# A nanobody meets a DUF2789 protein

We begin with a 116-residue nanobody resting all three of its binding loops, the CDRs, against a largely helical patch of its target, a DUF2789 domain-containing protein from Alteromonadaceae. Every structure and every shift in binding here comes from computation, with nothing measured.

The target: MENYHTTMGDLFEQLGLGGEERDILAFIDEHKGLRQGVHIEDAEFWTKSQAGFIKNALLEDAEWAELIDQLNTRIR

The starting nanobody: QVQLVESGGGLVQPRGSLRLSCAASGFRISFANMSWYRQAPGKEREMVSTIIALDGSTNYSDSVKGRFTISRDNAKNTVYLHMNSLKPEDTAVYYCNAKRGRLNPWGQGTQVTVSS

The two are predicted to dock like this:
């Protein structure tokens, strides 16, 4: 039985980032402290393409949106 | 249900043109890397072209560069392969593929035959 659940690693790879656990943890550590008043899609550390993907996924793709919400919690 | 359906194949003369379509359902192509592959009789399936979800960047195999163009229409949820300057060597079944995380569906393929 195939696992159909998309992972945080999959999101990072889709964003053109390293998708291994150590890459995810390093990214979160590097950018931890995102202010509560800044929406995750507006964080300054994204490229324009990454920000656009995140914004559109939050509007249109529940599976990516769930992972983006998890990242949002972890990076503040 | 996730599905990819290719269309537009057929018989064409050398130096002719065709446009293949891949209609996707069950997911939005704007969030997946979309690819065309082909398989000629007796050969392994090979990558032809990819369009990247993140920024719309495209890649092509050396054998098709300058002749084929991949594009997408997100409103129609459809990917295209515009094939120009066709050669007998392009004869194959052409397959559409998507990759969105673990989701990796394939279409059933459409036959392209370039007469010699």
């Amino acid at each position: 039985m195939e696992n159909y659940h998309t992972t945080m690693g999959d999101l990072f790879e889709q964003l053109g980032l390293g998708g291994e656990e150590r890459d995810i943890l390093a990214f979160i550590d590097e950018h931890k402290g995102l202010r509560q008043g800044v929406h995750i899609e507006d964080a300054e550390f994204w490229t324009k393409s990454q920000a656009g993907f995140i914004k559109n996924a939050l509007l249109e793709d529940a599976e990516w949106a769930e992972l983006i919400d998890q990242l949002n919690t972890r990076i503040r | 249900q996730v599905q990819l359906v290719e269309s537009g194949g057929g018989l064409v003369q050398p130096r002719g043109s065709l446009r293949l379509s891949c209609a996707a359902s069950g997911f939005r192509i704007s969030f997946a890397n979309m690819s065309w592959y082909r398989q000629a009789p007796g050969k392994e399936r090979e990558m032809v072209s990819t369009i990247i979800a993140l920024d719309g960047s495209t890649n092509y195999s050396d054998s098709v560069k300058g002749r084929f163009t991949i594009s997408r229409d997100n409103a129609k949820n459809t990917v295209y392969l515009h094939m120009n300057s066709l050669k007998p060597e392009d004869t194959a079944v052409y397959y559409c593929n998507a990759k969105r995380g673990r989701l990796n569906p394939w279409g059933q393929g459409t036959q392209v035959t370039v007469s010699s």

We number straight along each chain, without an antibody numbering scheme. In CDR1, Phe31 lies against the target's Phe53, Asn56, Ala57, Glu60, Asp61 and Trp64, while Asn33 hydrogen-bonds to target Gln14. In CDR2, Leu54 nestles against target Leu15, Ser49, Gln50 and Phe53. In CDR3, Arg100 leans on target Trp64 and forms salt bridges with target Asp61 and Glu63. This design is our first running best.

## 1. Ser30Thr

Binder Ser30, in CDR1, just grazes target Phe53, and threonine adds a methyl group. The predicted effect of Ser30Thr is that binding gets neither stronger nor weaker. Thr30 makes no lasting contact with the target, so the methyl presumably has little to do. We keep serine.

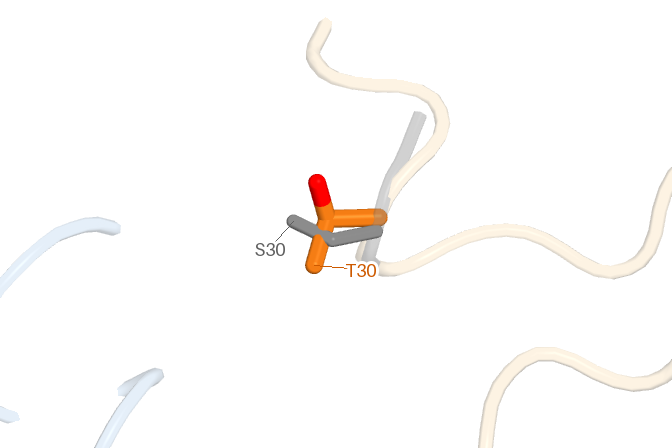
Ser30Thr, with the old side chain gray and the new one orange; target residues, blue in these close-ups, are too distant to appear here. These views use one predicted model apiece and draw its polar contacts as dashes; the text follows the consensus of the predictions, so the two can differ.

## 2. Phe31Asn and Leu54Lys

Now two hydrophobic binder residues turn polar: Phe31, which spans target Phe53 and Trp64, and Leu54, which meets target Leu15 and Phe53. The double change is predicted to hurt binding. No reliable bound arrangement emerges, plausibly because nonpolar packing is lost, though we cannot divide the blame.

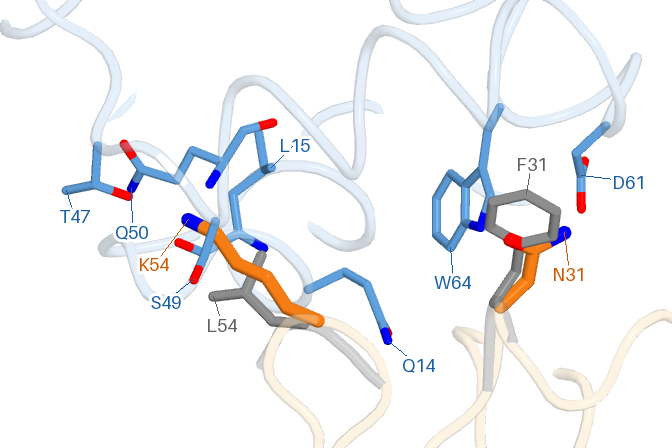
Phe31Asn and Leu54Lys overlaid on the earlier pose, near target Leu15, Gln50 and Trp64.

## 3. Asp55Leu and Gly101Ile

Asp55 in CDR2 brushes target Ser49, and Gly101 in CDR3 lightly touches target Thr6, Asp10, Gln14 and Trp64. Both become bulky and hydrophobic. This variant is predicted to bind less avidly than the running best. Its position on the target is uncertain; either replacement might disturb its loop.

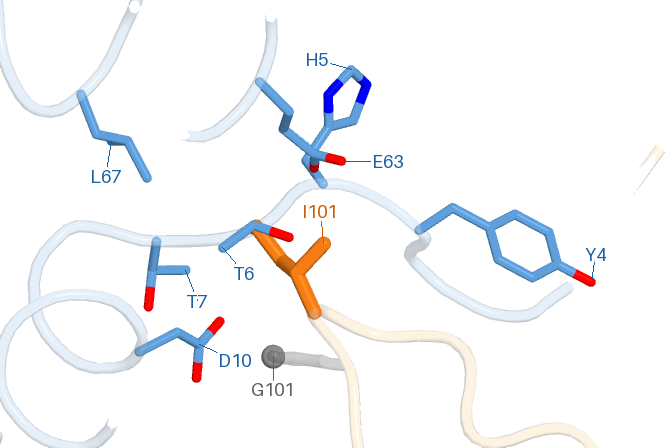
Gly101Ile overlaid on the earlier pose, near target Thr6, Asp10 and Glu63.

## 4. Leu54Met and Gly101Leu

Binder Leu54, beside target Leu15 and Phe53, becomes a more flexible methionine, while binder Gly101, near target Thr6 and Trp64, becomes leucine. Put simply, the pair is expected to make this binder stick less tightly. The complex cannot be modelled with confidence. Crowding at 101 is one possibility, but methionine may contribute too.

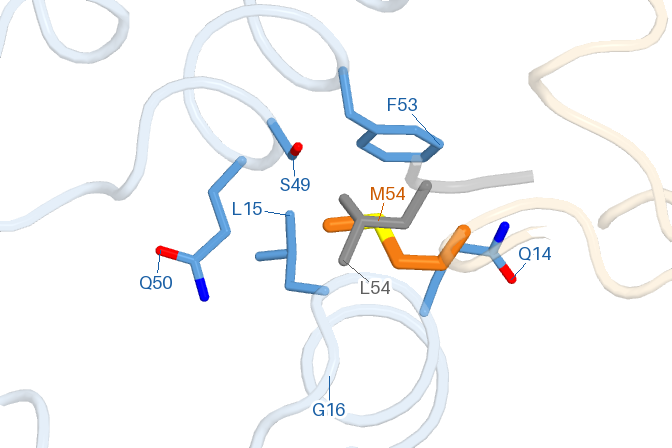
Leu54Met among target Leu15, Ser49, Gln50 and Phe53.

## 5. Asp55Gly

Here binder Asp55, with its faint touch on target Ser49, loses its side chain. Relative to the running best, Asp55Gly is predicted to bind worse. It finds no convincing placement, which so small a contact hardly explains. Perhaps aspartate helps CDR2 hold its shape.

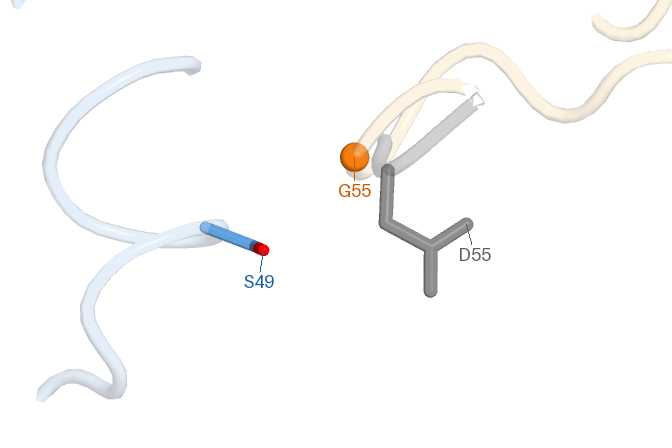
Asp55Gly beside target Ser49.

## 6. Ser30Asp and Gly101Ala

Binder Ser30, at the edge of target Phe53, gains a negative charge, and binder Gly101, skimming target Thr6 and Trp64, gains a methyl. Modelled in complex with the target, this variant is seemingly a weaker binder. Its docking is unresolved. Aspartate could be repelled by this acidic target, or even a methyl could be too much at 101.

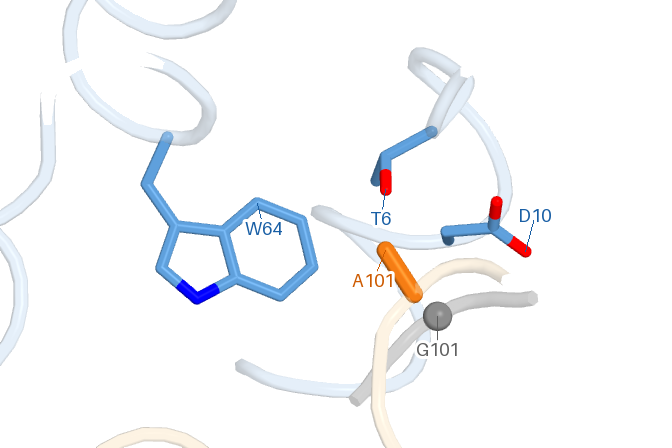
Gly101Ala overlaid on the earlier pose, with target Thr6, Asp10 and Trp64.

## 7. Gly101Ser

This time binder Gly101 changes alone, putting a small polar side chain near target Thr6, Asp10 and Trp64. The expected effect is that binding gets weaker. We have no dependable contacts to read, but we can pin this result on one position. Glycine may fit where a side chain cannot, or allow a backbone turn that other residues resist.

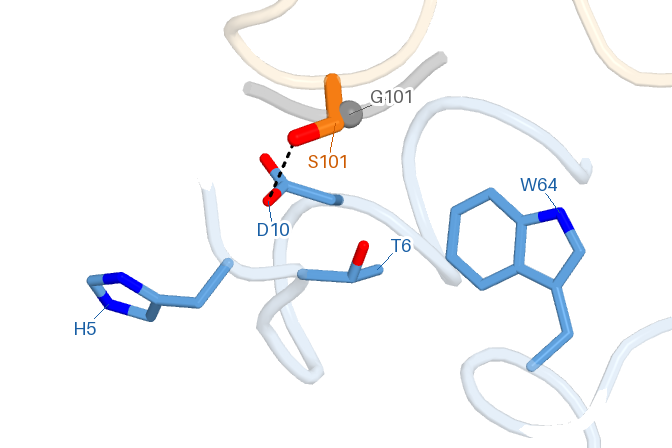
Gly101Ser with target His5, Thr6, Asp10 and Trp64.

## 8. Ala53Lys and Leu54Thr

In CDR2, Ala53, just reaching target Gln14, becomes a long, charged lysine. Its neighbour Leu54, against target Leu15 and Phe53, shortens to threonine. The change is predicted to hurt binding, and leaves no clear binding geometry. Threonine may cover the nonpolar patch poorly, or lysine may lack room.

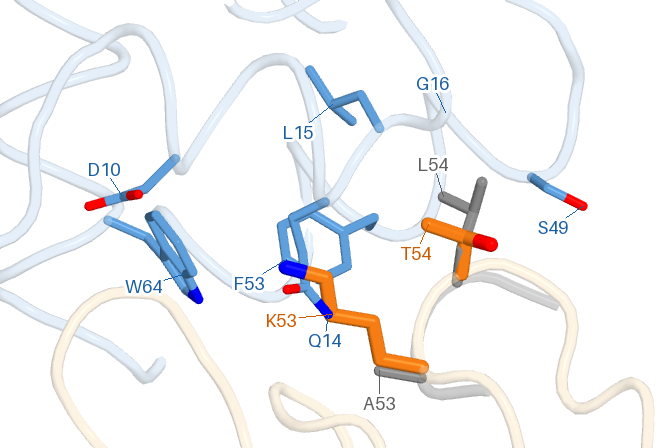
Ala53Lys and Leu54Thr overlaid on the earlier pose, near target Gln14, Leu15 and Phe53.

## 9. Ala32His and Arg102Lys

Ala32 in CDR1 grazes target Gln14, and Arg102 in CDR3 grazes target His5, Thr6 and Asp10. With histidine and lysine in their places, the variant is expected to bind about as well as the running best. His32 still brushes target Gln14, and Lys102 only target Asp10. Marginal contacts stay marginal, which may be why little changes. Neither replacement is carried forward.

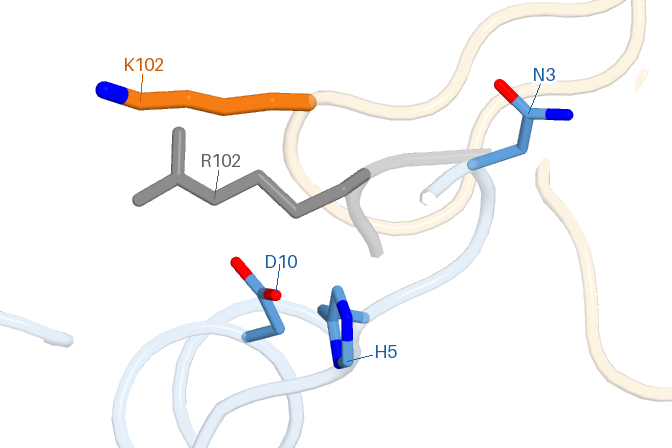
Arg102Lys near target Asn3, His5 and Asp10.

## 10. Phe31Trp

Binder Phe31 lies across target Phe53, Ala57 and Trp64, and tryptophan brings a larger ring system. Put simply, Phe31Trp is expected to make this binder stick less tightly. No trustworthy complex results. A larger ring can bury more surface only if it fits, and this site may be too snug.

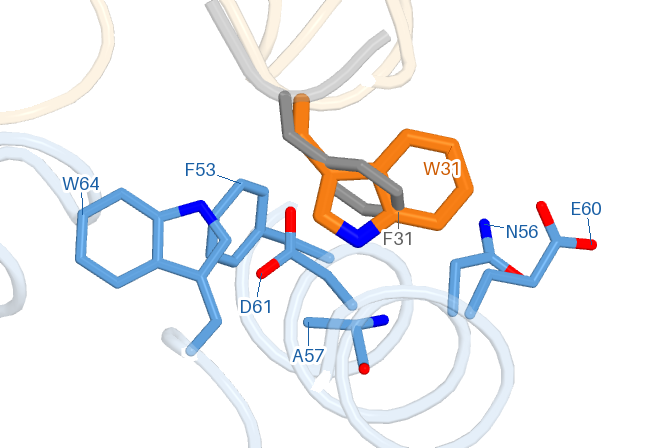
Phe31Trp among target Phe53, Ala57, Asp61 and Trp64.

## 11. Phe31Tyr and Arg100Phe

Binder Phe31 gains a hydroxyl at that same site, while binder Arg100, paired with target Asp61 and Glu63, becomes an uncharged aromatic. Relative to the running best, this variant is predicted to bind worse. Its placement is doubtful. Phenylalanine cannot form salt bridges and tyrosine adds bulk, so either could be responsible.

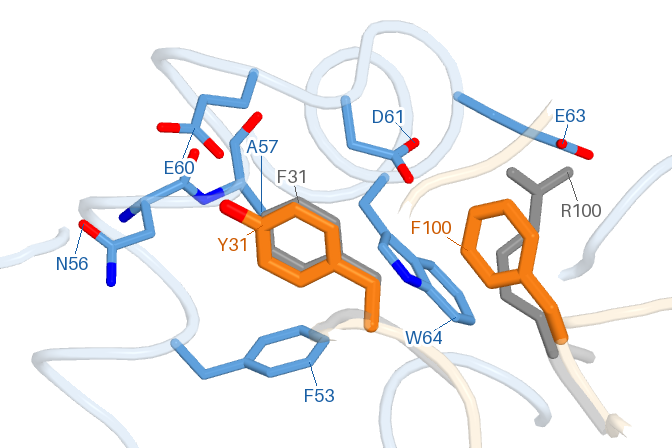
Phe31Tyr and Arg100Phe overlaid on the earlier pose, with target Phe53, Asp61, Glu63 and Trp64.

## 12. Ala53Pro

Binder Ala53, in light contact with target Gln14, becomes proline. Modelled with the target, this variant is seemingly a weaker binder, with no well-defined way of sitting on it. Proline restricts the backbone and removes an amide hydrogen, which might distort CDR2 right beside its Leu54. Our running best is still the starting design.

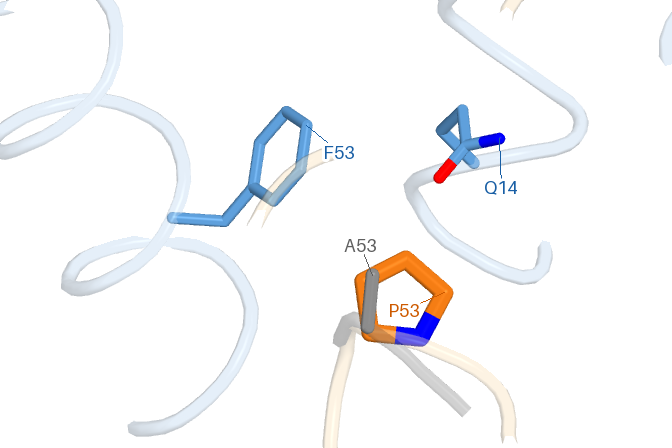
Ala53Pro near target Gln14 and Phe53.

## 13. Phe31Val and Arg100Lys

Binder Phe31, spanning target Phe53 and Trp64, shrinks to valine. Binder Arg100, salt-bridged to target Asp61 and Glu63, becomes lysine. The predicted effect is that binding gets stronger, and this becomes the running best.

Val31 keeps the ring's packing partners except target Glu60, and adds a backbone hydrogen bond to target Trp64. Lys100 retains the salt bridges and lies against target Asp61 and Trp64. Elsewhere, binder Arg102 gains a backbone hydrogen bond to target Thr6, while binder Leu54 stops packing against target Phe53. Smaller side chains of similar chemistry may let the loops settle closer, although neither replacement can claim the credit alone.

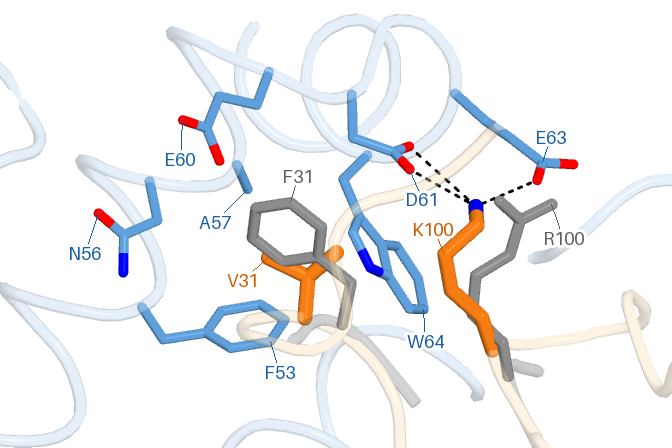
Phe31Val and Arg100Lys with target Phe53, Asp61, Glu63 and Trp64.

## 14. Arg102Ile

In the new running best, binder Arg102 rests on target Tyr4 and Thr6, makes that backbone hydrogen bond, and forms a salt bridge with target Asp10. Isoleucine is shorter, branched and uncharged. The change is predicted to help binding greatly, and we carry it forward.

Ile102 gives up the salt bridge, keeps the backbone bond to target Thr6, and fits against target Tyr4 and His5. A compact hydrophobic group probably suits these ring-bearing loop residues. An exposed salt bridge can be worth little, since water already accommodates both charges well.

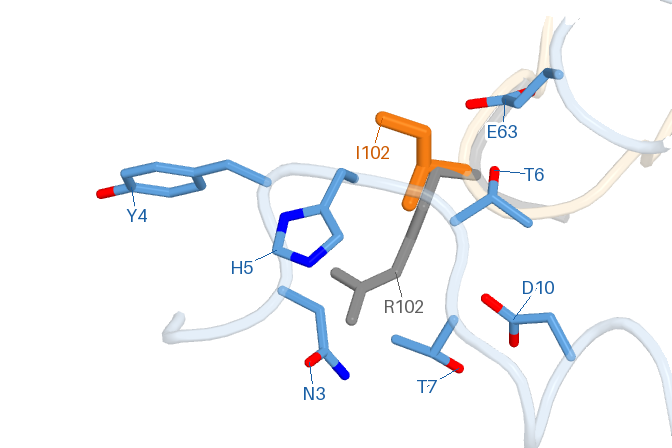
Arg102Ile beside target Tyr4, His5, Thr6 and Asp10.

## 15. Ile52Leu

Ile52 in CDR2 has no persistent contact with the target, and leucine moves its branch point outward by a carbon. The Ile52Leu variant is predicted to bind more avidly than the running best, and takes its place. Leu52 has no persistent contact either, so the contacts do not explain the gain. An effect on loop shape is one guess.

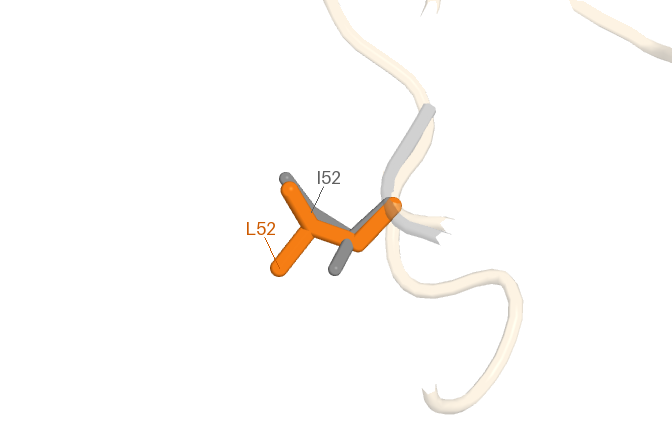
Ile52Leu, with no target residue near enough to draw.

## 16. Val31Arg

Binder Val31 sits among target Phe53, Asn56, Ala57, Asp61 and Trp64. Arginine brings a positive charge toward the acidic residues there. Put simply, Val31Arg is expected to make this binder stick far less tightly. No credible bound arrangement appears. Fitting a long, charged side chain into a partly hydrophobic site probably costs more than nearby acids can repay.

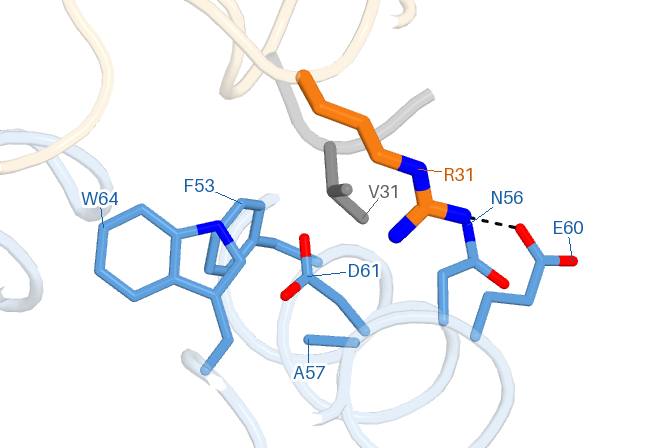
Val31Arg among target Phe53, Glu60, Asp61 and Trp64.

## 17. Val31Leu

The same binder valine, against target Phe53 and Trp64, now grows by one carbon and stays hydrophobic. Relative to the running best, Val31Leu is predicted to bind worse.

Leu31 keeps the backbone hydrogen bond to target Trp64 but no longer packs against that residue. Target Glu60 gains a salt bridge with binder Arg28 and loses its hydrogen bond with binder Ser30. Leucine's shape seems to shift CDR1 into a poorer fit, and valine stays.

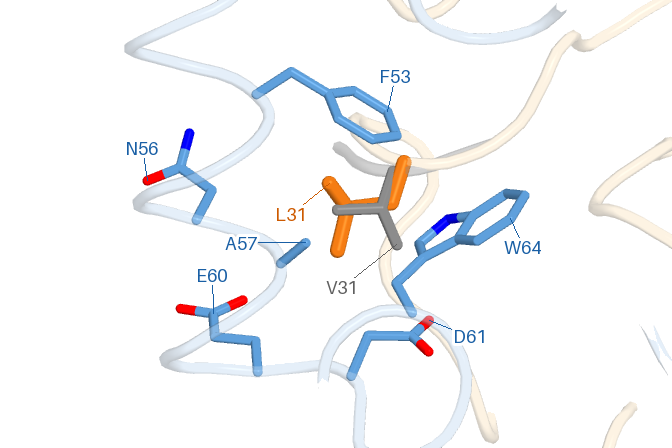
Val31Leu with target Phe53, Ala57, Glu60 and Trp64.

## 18. Gly101Ile

Binder Gly101, now between Lys100 and Ile102, lightly touches target Thr6, Asp10 and Trp64. This time isoleucine is the only replacement. Modelled in complex, the variant is seemingly a far weaker binder, and cannot be placed reliably. As with serine, limited room or a need for glycine's backbone freedom would explain it.

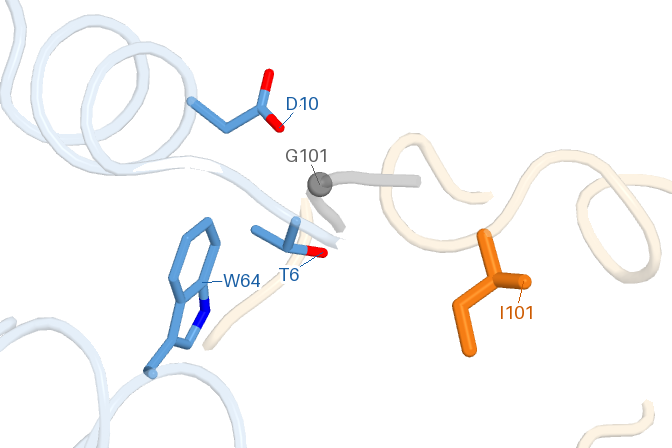
Gly101Ile overlaid on the earlier pose, near target Thr6, Asp10 and Trp64.

## 19. Lys99Val

Lys99 in CDR3 makes glancing contact with target Gln14, and valine removes both length and charge. The computed effect is that binding gets much weaker, so lysine stays. Val99 makes the same glancing contact, leaving the loss unexplained. Lysine may support the shape of CDR3, or supply positive charge near an acidic target.

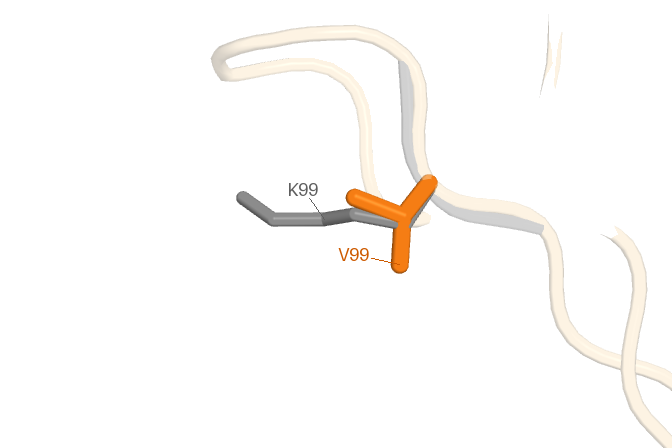
Lys99Val, with no target residue close enough to show.

## What this target wants

The best design overall carries Phe31Val, Ile52Leu, Arg100Lys and Arg102Ile. It is predicted to bind far better than the start, with a confidently modelled interface.

Its sequence: QVQLVESGGGLVQPRGSLRLSCAASGFRISVANMSWYRQAPGKEREMVSTILALDGSTNYSDSVKGRFTISRDNAKNTVYLHMNSLKPEDTAVYYCNAKKGILNPWGQGTQVTVSS

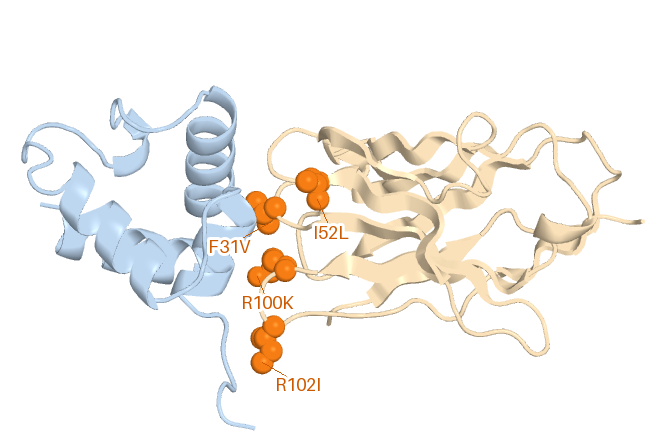
The whole final complex, with the target pale blue, the binder pale orange, and side chains that differ from the start as orange spheres.

So what do the predictions favor? In CDR1, they favor a compact hydrophobic valine at 31, against target Phe53 and Trp64. Around it, binder Arg28 and Ser30 meet target Glu60, and binder Asn33 hydrogen-bonds to target Gln14. In CDR2, they favor leucine at 52, with a small Ala53 against target Phe53 and a hydrophobic Leu54 against target Leu15, Ser49 and Gln50, though position 54 is never varied alone.

In CDR3, they favor keeping Lys99, a positive charge at 100 for target Asp61 and Glu63, glycine at 101, and a hydrophobic isoleucine at 102 for target Tyr4 and His5.

They argue against bulky or charged side chains at binder position 31, proline at 53, glycine at 55, valine at 99, and every side chain tried at 101. Several of those positions hardly reach the target, so a light contact does not make a residue free to change.